# Reading a nanobody interface on a Tdi1 domain

Let's begin with a tyrosine. It sat on a strand of our target, where two loops of a nanobody met it, and acidic side chains lay on several sides. The target was a T6SS immunity protein Tdi1 C-terminal domain-containing protein from Ruminococcus. Every structure and binding effect I'll describe was predicted by a model, so please don't take any as an experimental result.

Here is the target: MFKNFFKFVGENKSCRSIKDFINAVSGKSYLNGMYRFFEKNDIDEWNDIVGDCFPKYKDTFSVLSYDWMGRIFALKKKTNMVILFEPGTGDVYDTDADIIKFHDELISQNPIECLVSDLFEYWYKANDYKPLAYKDCVSYKVPLFLGGKDELDNLDICDMEVYWEIMMPLMNL

And here is the starting nanobody, 115 residues long: QLQLVESGGGLVQAGGSMRLSCAASRNIFVYTMGWHRQAPGKQRELVAKIRSEDTDYADSVKGRFTISRDNTKNTVYLQMNSLKVEDTAVYYCAARMRGSSKDYWGQGTQVTVSS

Modelled complex:
């Protein structure tokens, strides 16, 4: 399980179960900060933060990971299906893939769609190839749903918790 | 690179129904997917779009057309009911992802509505 995901992030391993995968990736940062997994101790806090920002979904998910743009991937509690919370637009996307398919097929074969990896490479180069810190994201200065452009000029480094706290009152939920 | 292939077009009588499909070569869950059409001698116009669960329609098709998606099949649909002769056009599938300056387009499928 997860062999293609680990190959994609530059590791030579696999896991026997979903539990083994979660234990192996907990608190890890991959691809210079493009894709990170929450530490076990932070999950309850982040479930509350995301639930407050997206009240329709409260108590239906548990957070798993986040990307460099501060988007949060979570597991639906009953199904382990992956759902994506996008604070930059205020949207929620069903991936229609479980944790195995999402990591082992979707991300490894579709990094541009799943992680906006081409924009990350442009940003990473513009940031002097410095890895993104684990607790940071690259966020919109002006949110897209308020007319901000999806361009490098509208991007800046922000603490993940600060970004989500700022975005909550700006989302027109 | 994302490729889009439309199907389901053809000849239909006015008042009839037709369903168009757009098969994508990659996963589409983050794309804004849309249908546009171009009638002879007219500019291409937006017909319907879908982003996440949010849909939007041109006024001329509201209540008659329904856009939907199936991410497990990488496919977007346009259900067209109560078709009119003025719906005759080439219908194009389009996709746009956040952070991209490019729209992706299919080759189009002809829909002809006869009286």
């Amino acid at each position: 399980m997860f062999k293609n995901f680990f190959k994609f992030v530059g590791e030579n391993k696999s896991c026997r179960s979903i539990k083994d995968f979660i234990n192996a990736v907990s608190g890890k940062s991959y691809l210079n900060g493009m894709y990170r997994f929450f530490e076990k101790n932070d999950i309850d806090e982040w479930n509350d933060i995301v639930g407050d920002c997206f009240p329709k979904y409260k108590d239906t998910f548990s957070v798993l990971s986040y990307d460099w743009m501060g988007r949060i991937f979570a597991l639906k509690k009953k199904t382990n299906m992956v759902i994506l919370f996008e604070p930059g637009t205020g949207d929620v996307y069903d991936t229609d893939a479980d944790i195995i398919k999402f990591h082992d097929e979707l991300i490894s074969q579709n990094p541009i769609e799943c992680l906006v990896s081409d924009l990350f490479e442009y940003w990473y180069k513009a940031n002097d190839y410095k890895p993104l810190a684990y607790k940071d994201c690259v966020s919109y200065k002006v949110p897209l749903f308020l007319g901000g452009k999806d361009e490098l000029d509208n991007l800046d480094i922000c603490d993940m918790e600060v970004y989500w706290e700022i975005m909550m009152p700006l989302m027109n939920l | 690179q994302l490729q889009l292939v439309e199907s389901g077009g053809g000849l239909v009588q006015a008042g009839g129904s037709m369903r168009l499909s757009c098969a994508a070569s990659r996963n589409i869950f983050v794309y804004t997917m849309g249908w546009h059409r171009q009638a002879p001698g007219k500019q291409r116009e937006l017909v319907a779009k879908i982003r996440s669960e949010d849909t939007d329609y041109a006024d001329s098709v509201k209540g008659r057309f329904t856009i939907s998606r199936d991410n497990t099949k990488n496919t977007v649909y346009l259900q067209m009911n109560s078709l009119k002769v003025e719906d005759t056009a080439v219908y194009y599938c389009a996709a746009r992802m956040r952070g991209s300056s490019k729209d992706y387009w299919g080759q189009g499928t002809q829909v002809t509505v006869s009286s």

I'll number both chains sequentially, without an antibody scheme. All mutations were in the binder, and each mutant was made from the running best and compared with it.

## The three loops and their acidic neighbours

The first mutant was D54Y+R98V. The binder's Asp54, in CDR2, had sat near the like charge of target Asp91. Its Arg98, in CDR3, had formed salt bridges with target Glu86 and Asp150, hydrogen-bonded to Tyr140 and rested against Met69 and Tyr140, though close to the positive Arg71. Owing to these mutations, the predicted complex weakened. The model could not place this mutant reliably, but losing the salt bridges plausibly outweighed any relief of repulsion. The start remained the running best.

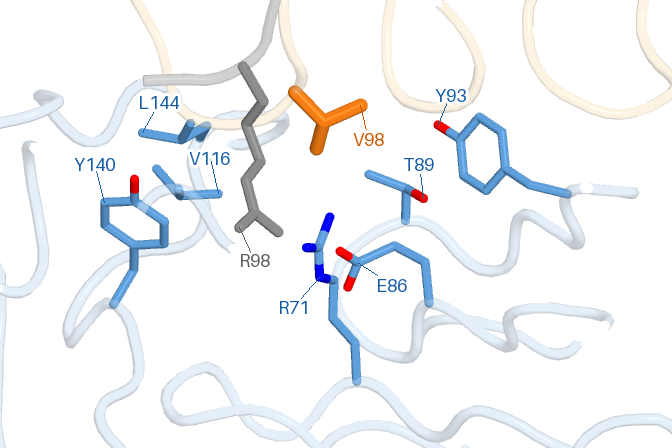
R98V is shown with the old side chain in gray, the new one in orange, and target residues including Arg71, Glu86 and Tyr140 in blue. The close-ups each come from a single predicted structure, whose polar contacts are dashed; the description keeps to bonds found in a majority of the models.

Next came N27L+V30E in CDR1, where Asn27 had touched target Leu106 and Val30 had touched target Glu113. If you made this pair, predicted binding stayed about where it was. Leu27 reached target Leu106, Asn110 and Glu113, while Glu30 paired with target Arg71 and lay against Leu84. However, the binder's Phe29 lost Leu106, and its Tyr31 let go of Glu113. Gains and losses may have cancelled, and neither mutation was kept.

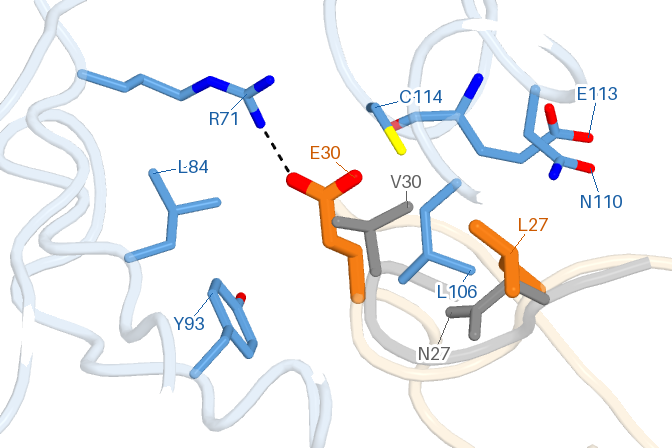
N27L+V30E appears among target Arg71, Leu84, Leu106, Asn110 and Glu113.

V30D+R98K put an acid in place of the valine beside target Glu113, and a lysine in place of the arginine bridging target Glu86 and Asp150. Predicted binding after these mutations deteriorated sharply, and no dependable pose emerged. Perhaps lysine could not reproduce arginine's broad hydrogen bonding, or perhaps Glu113 repelled the aspartate.

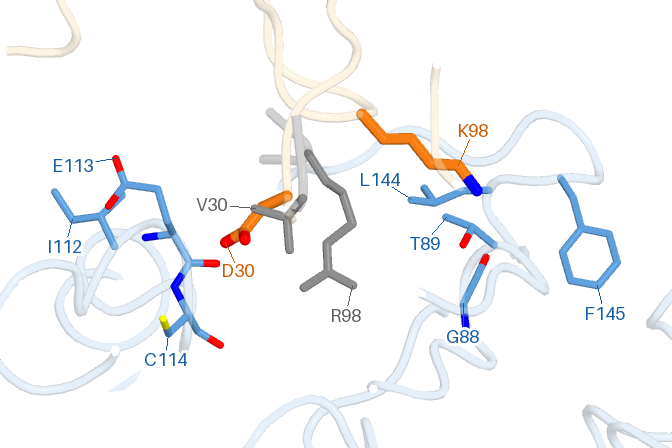
V30D+R98K is laid onto the earlier pose, near target Thr89, Glu113 and Leu144.

M97A+R98P changed that same arginine along with Met97, which had leaned on target Ile112 and Glu113. With this pair, modelled binding weakened greatly. The binder's placement was uncertain, so I can only infer that it missed the arginine's charge pairing, the methionine's packing, or both.

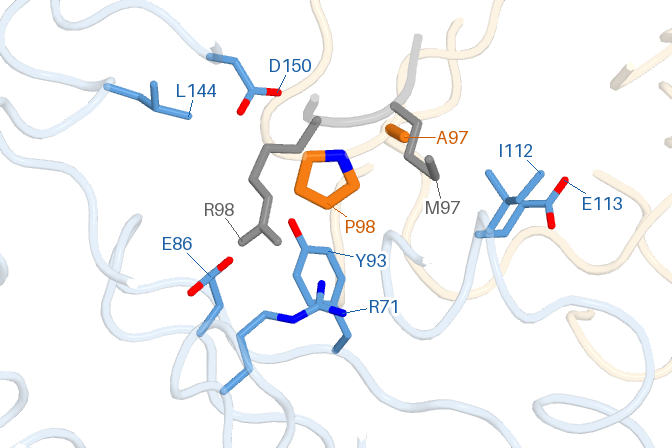
M97A+R98P is shown with target Glu86, Ile112, Glu113 and Asp150.

S52G+R98P combined the same replacement of the bridging arginine with a change in CDR2. There, Ser52 had nestled against target Asp91 and Tyr93 and hydrogen-bonded to the backbone of Val92. Owing to the two mutations, the computed complex became far weaker, with no trustworthy geometry. Neither new residue has a polar side chain, so two loops may have lost their hold together.

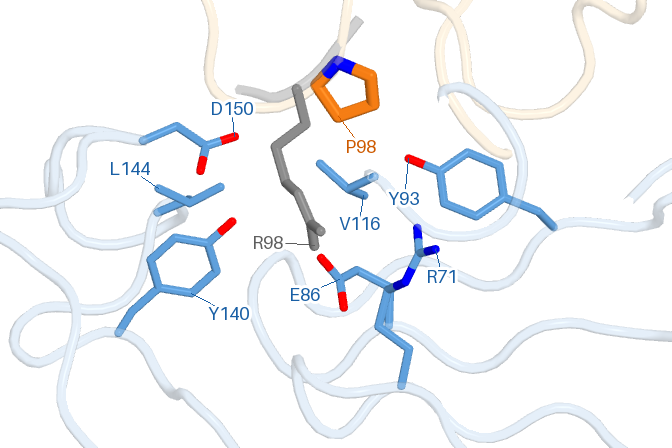
R98P is overlaid on the earlier pose, beside target Glu86, Tyr140 and Asp150.

S52D+D54Y stayed within CDR2, replacing the serine bonded to target Val92 and the aspartate near target Asp91. If you made these changes, predicted binding went down a long way. There were no reliable contacts to inspect. My suspicion is that the new acid at 52 sat badly next to Asp91, although the bulky tyrosine could also have contributed.

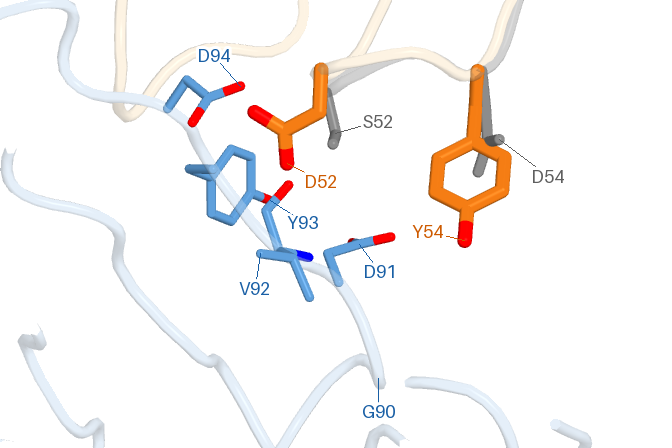
S52D+D54Y is laid onto the earlier pose, along target Asp91, Val92 and Tyr93.

V30L+R98H enlarged the valine touching target Glu113 and gave the salt-bridging position a histidine. Binding of the target after this pair was predicted to deteriorate severely, and the model settled on no convincing arrangement. Histidine is shorter than arginine and mostly uncharged at neutral pH, so it probably served the target's acids poorly. The leucine's share remained unknown.

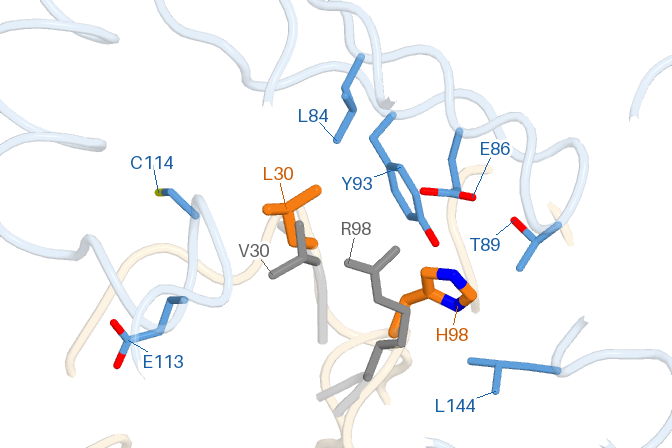
V30L+R98H appears with target Leu84, Glu86, Tyr93 and Glu113.

In Y31R+G99A, the binder's Tyr31 had lain against target Glu113 and hydrogen-bonded to it, while the backbone of its Gly99 had bonded to target Asp150. With these mutations, expected binding weakened drastically, again without a clear pose. An arginine near a glutamate sounds attractive, but it may not have replaced the ring's packing, and alanine may have disturbed the loop. The start was still the running best.

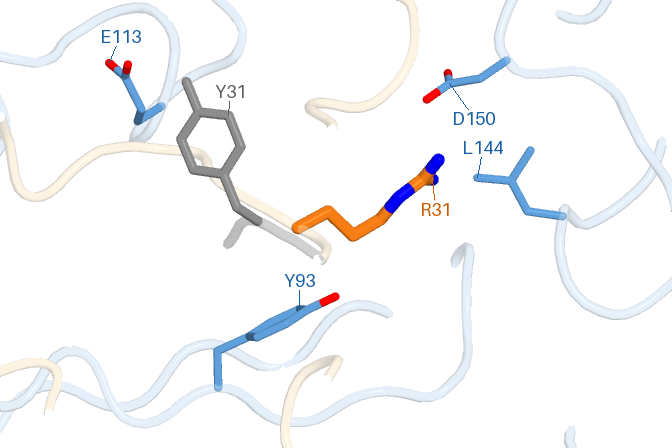
Y31R is superimposed on the earlier pose, with target Tyr93, Glu113, Leu144 and Asp150.

## CDR3 and the surface around target Asp150

Now consider M97W+G99P. Met97 had contacted target Ile112 and Glu113, and Gly99 had supplied that backbone bond to target Asp150. Owing to this pair, the predicted complex strengthened, and the mutant became the running best. Trp97 kept the methionine's partners and added target Val116, while Pro99 rested on target Leu144. The binder's Ser100 now touched Asp150 and hydrogen-bonded to it. The loop seemingly gained nonpolar contact while keeping hold of that acid, though I can't credit either mutation alone.

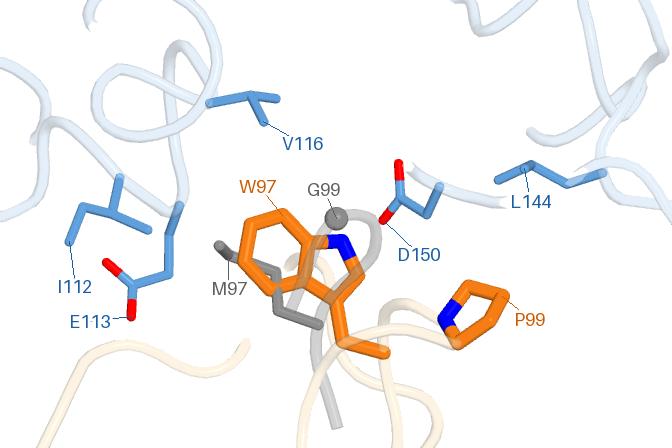
M97W+G99P is shown against target Ile112, Glu113, Val116, Leu144 and Asp150.

On that background, P99G+S100R replaced the proline on target Leu144 and the serine bonded to target Asp150. If you made both mutations, computed binding went up, so both were carried forward. Gly99 bonded to Asp150 backbone to backbone, and Arg100 formed salt bridges with target Asp118 and Asp150. Elsewhere, the binder's Asn27 gained contact with target Asn110, and its Arg98 lost contact with target Val116. A long, positive side chain probably suited the space between the two acids.

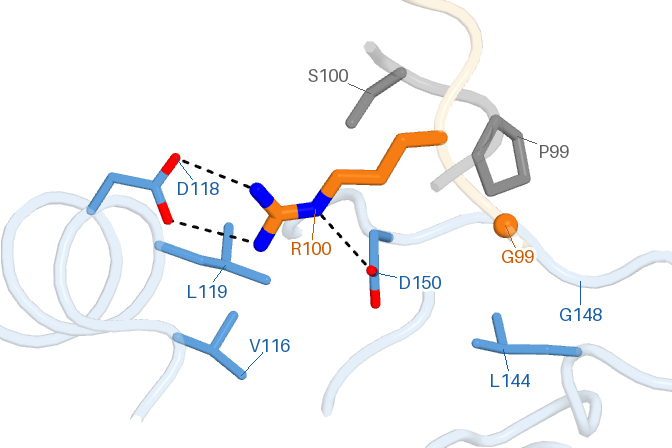
P99G+S100R appears with target Asp118, Leu144 and Asp150.

## The helical face and the strand beside it

N27T+R98Y came next. The binder's Asn27 had been touching target Asn110 and bonding to it through its own backbone. Arg98 had by now changed partners, lying on target Thr89 and pairing with Asp91. Predicted binding after these mutations improved, giving a new running best. Thr27 kept the Asn110 contacts and added target Glu113, while Tyr98 lay on Thr89 without a salt bridge. Why could Arg98 go now? Possibly Arg100 had taken over the job of holding Asp150.

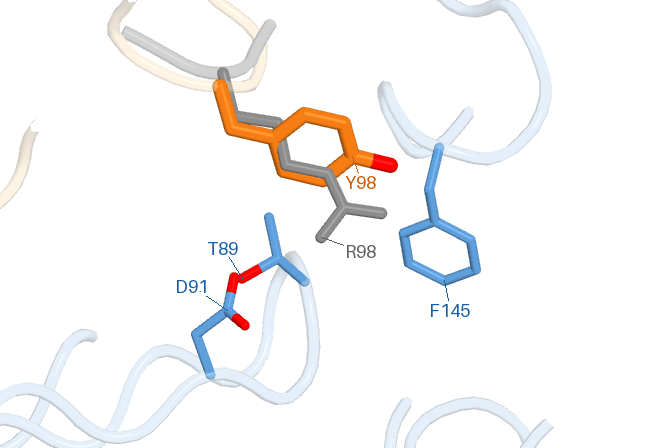
R98Y is shown beside target Thr89, Asp91 and Phe145.

T27I+R100N altered the threonine against target Asn110 and Glu113, and the arginine that bridged target Asp118 and Asp150 and touched Val116. With this pair, modelled binding weakened, and the mutant was set aside. Ile27 retained the packing but lost the backbone hydrogen bond, and Asn100 found no lasting partner. A short, neutral amide presumably could not span the acids, although the loss in CDR1 may also have mattered.

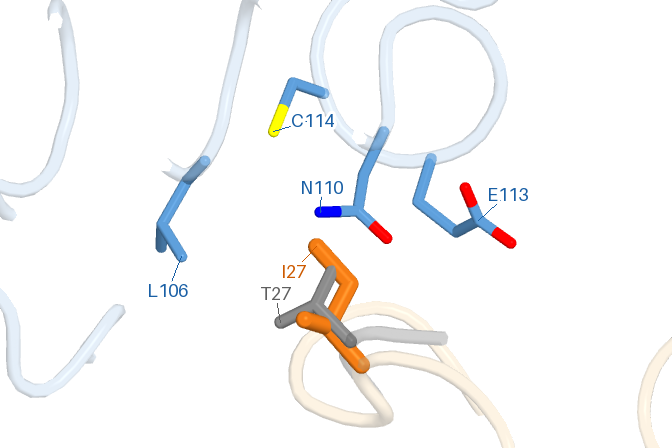
T27I appears with target Leu106, Asn110, Glu113 and Cys114.

F29T+R100H changed the same bridging arginine together with CDR1's Phe29, whose ring had been seated among target Thr95, Leu106 and Cys114. Owing to these mutations, the predicted complex weakened dramatically, and the running best stood. No pose was secure enough to interpret. Threonine was probably too small to fill the ring's place, and histidine too weakly charged to hold the acids.

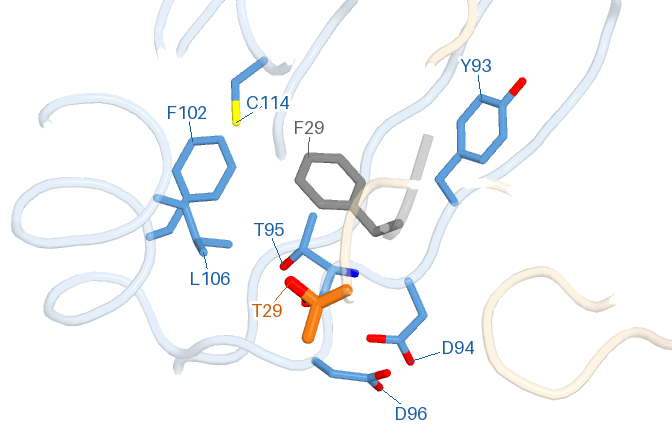
F29T is shown among target Tyr93, Thr95, Leu106 and Cys114.

W97M+Y98P replaced the tryptophan on target Ile112, Glu113 and Val116, and the tyrosine on target Thr89. If you made this pair, predicted binding went up, and the mutant became the running best. Met97 only grazed Ile112, and Pro98 stayed against Thr89. The binder's Arg26 regained a hydrogen bond to the backbone of target Gln109, while its Asp54 came near target Asp91 again.

Those contacts don't readily explain the gain. Proline may have steadied a loop now anchored by Arg100. In the earlier Pro98 mutants, which carried different partner mutations, that anchor was absent.

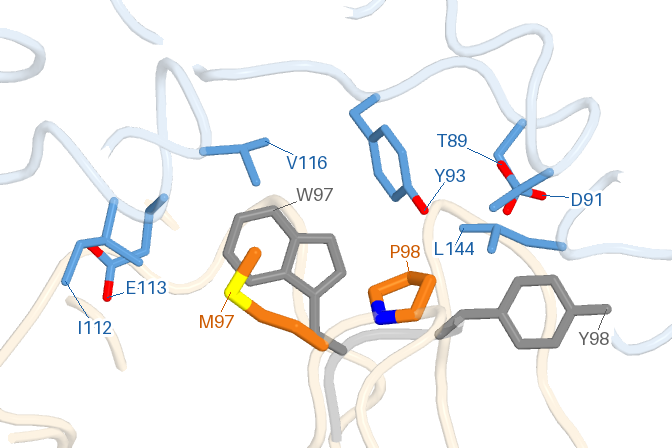
W97M+Y98P appears with target Thr89, Ile112, Glu113 and Val116.

T27N+S52N changed the threonine touching target Asn110 and Glu113, and the serine that met target Tyr93 and bonded to the Val92 backbone. Computed binding after these mutations deteriorated, so neither was kept. Asn52 preserved the serine's contacts. Asn27 held on to Asn110 but exchanged Glu113 for target Leu106, and the binder's Arg26 lost its bond to target Gln109. That suggested a less favorable CDR1 arrangement, though a cost from the larger residue at 52 remained possible.

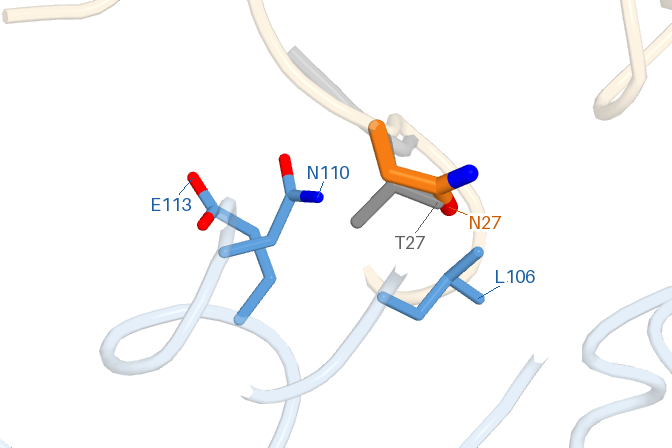
T27N is shown beside target Leu106, Asn110 and Glu113.

## The interface as a whole

The best design overall was the one produced by W97M+Y98P. Because positions 97 and 99 had returned to their original residues, it differed from the start by N27T+R98P+S100R. It was predicted to bind far better than the start, with a confidently modelled interface.

Here is its sequence: QLQLVESGGGLVQAGGSMRLSCAASRTIFVYTMGWHRQAPGKQRELVAKIRSEDTDYADSVKGRFTISRDNTKNTVYLQMNSLKVEDTAVYYCAARMPGRSKDYWGQGTQVTVSS

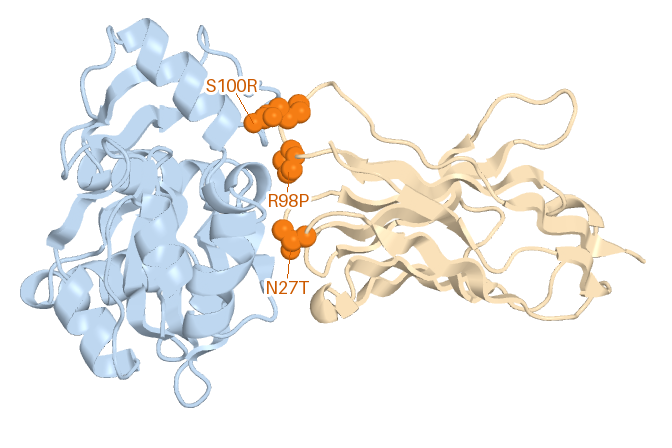
The whole final complex is shown with the target in pale blue, the binder in pale orange, and side chains that differ from the start as orange spheres.

So what did this target want from a binder? In CDR3, the predictions favored arginine at 100, reaching target Asp118 and Asp150, beside a glycine at 99 whose backbone bonded to Asp150. With that arginine present, position 98 could be tyrosine or proline against target Thr89, and proline alongside Met97 fared best.

In CDR1, they favored threonine at 27 against target Asn110 and Glu113, and an aromatic ring at 29 among target Tyr93, Thr95, Leu106 and Cys114. The binder's Arg26, Val30 and Tyr31 gathered around Glu113, offering charge, packing and hydrogen bonding. Along the strand, the favored design paired Arg51 with target Asp91 and set a small, neutral Ser52 against target Tyr93, our opening tyrosine. Its framework Asn71 bonded to target Asp94 and Asp96.

The predictions argued against leaving CDR3 without an arginine for Asp150, removing the rings at 29 or 31, or putting an acid at 52. Since every mutant carried two mutations, take these as preferences inferred from pairs, and judge each side chain together with its neighbours.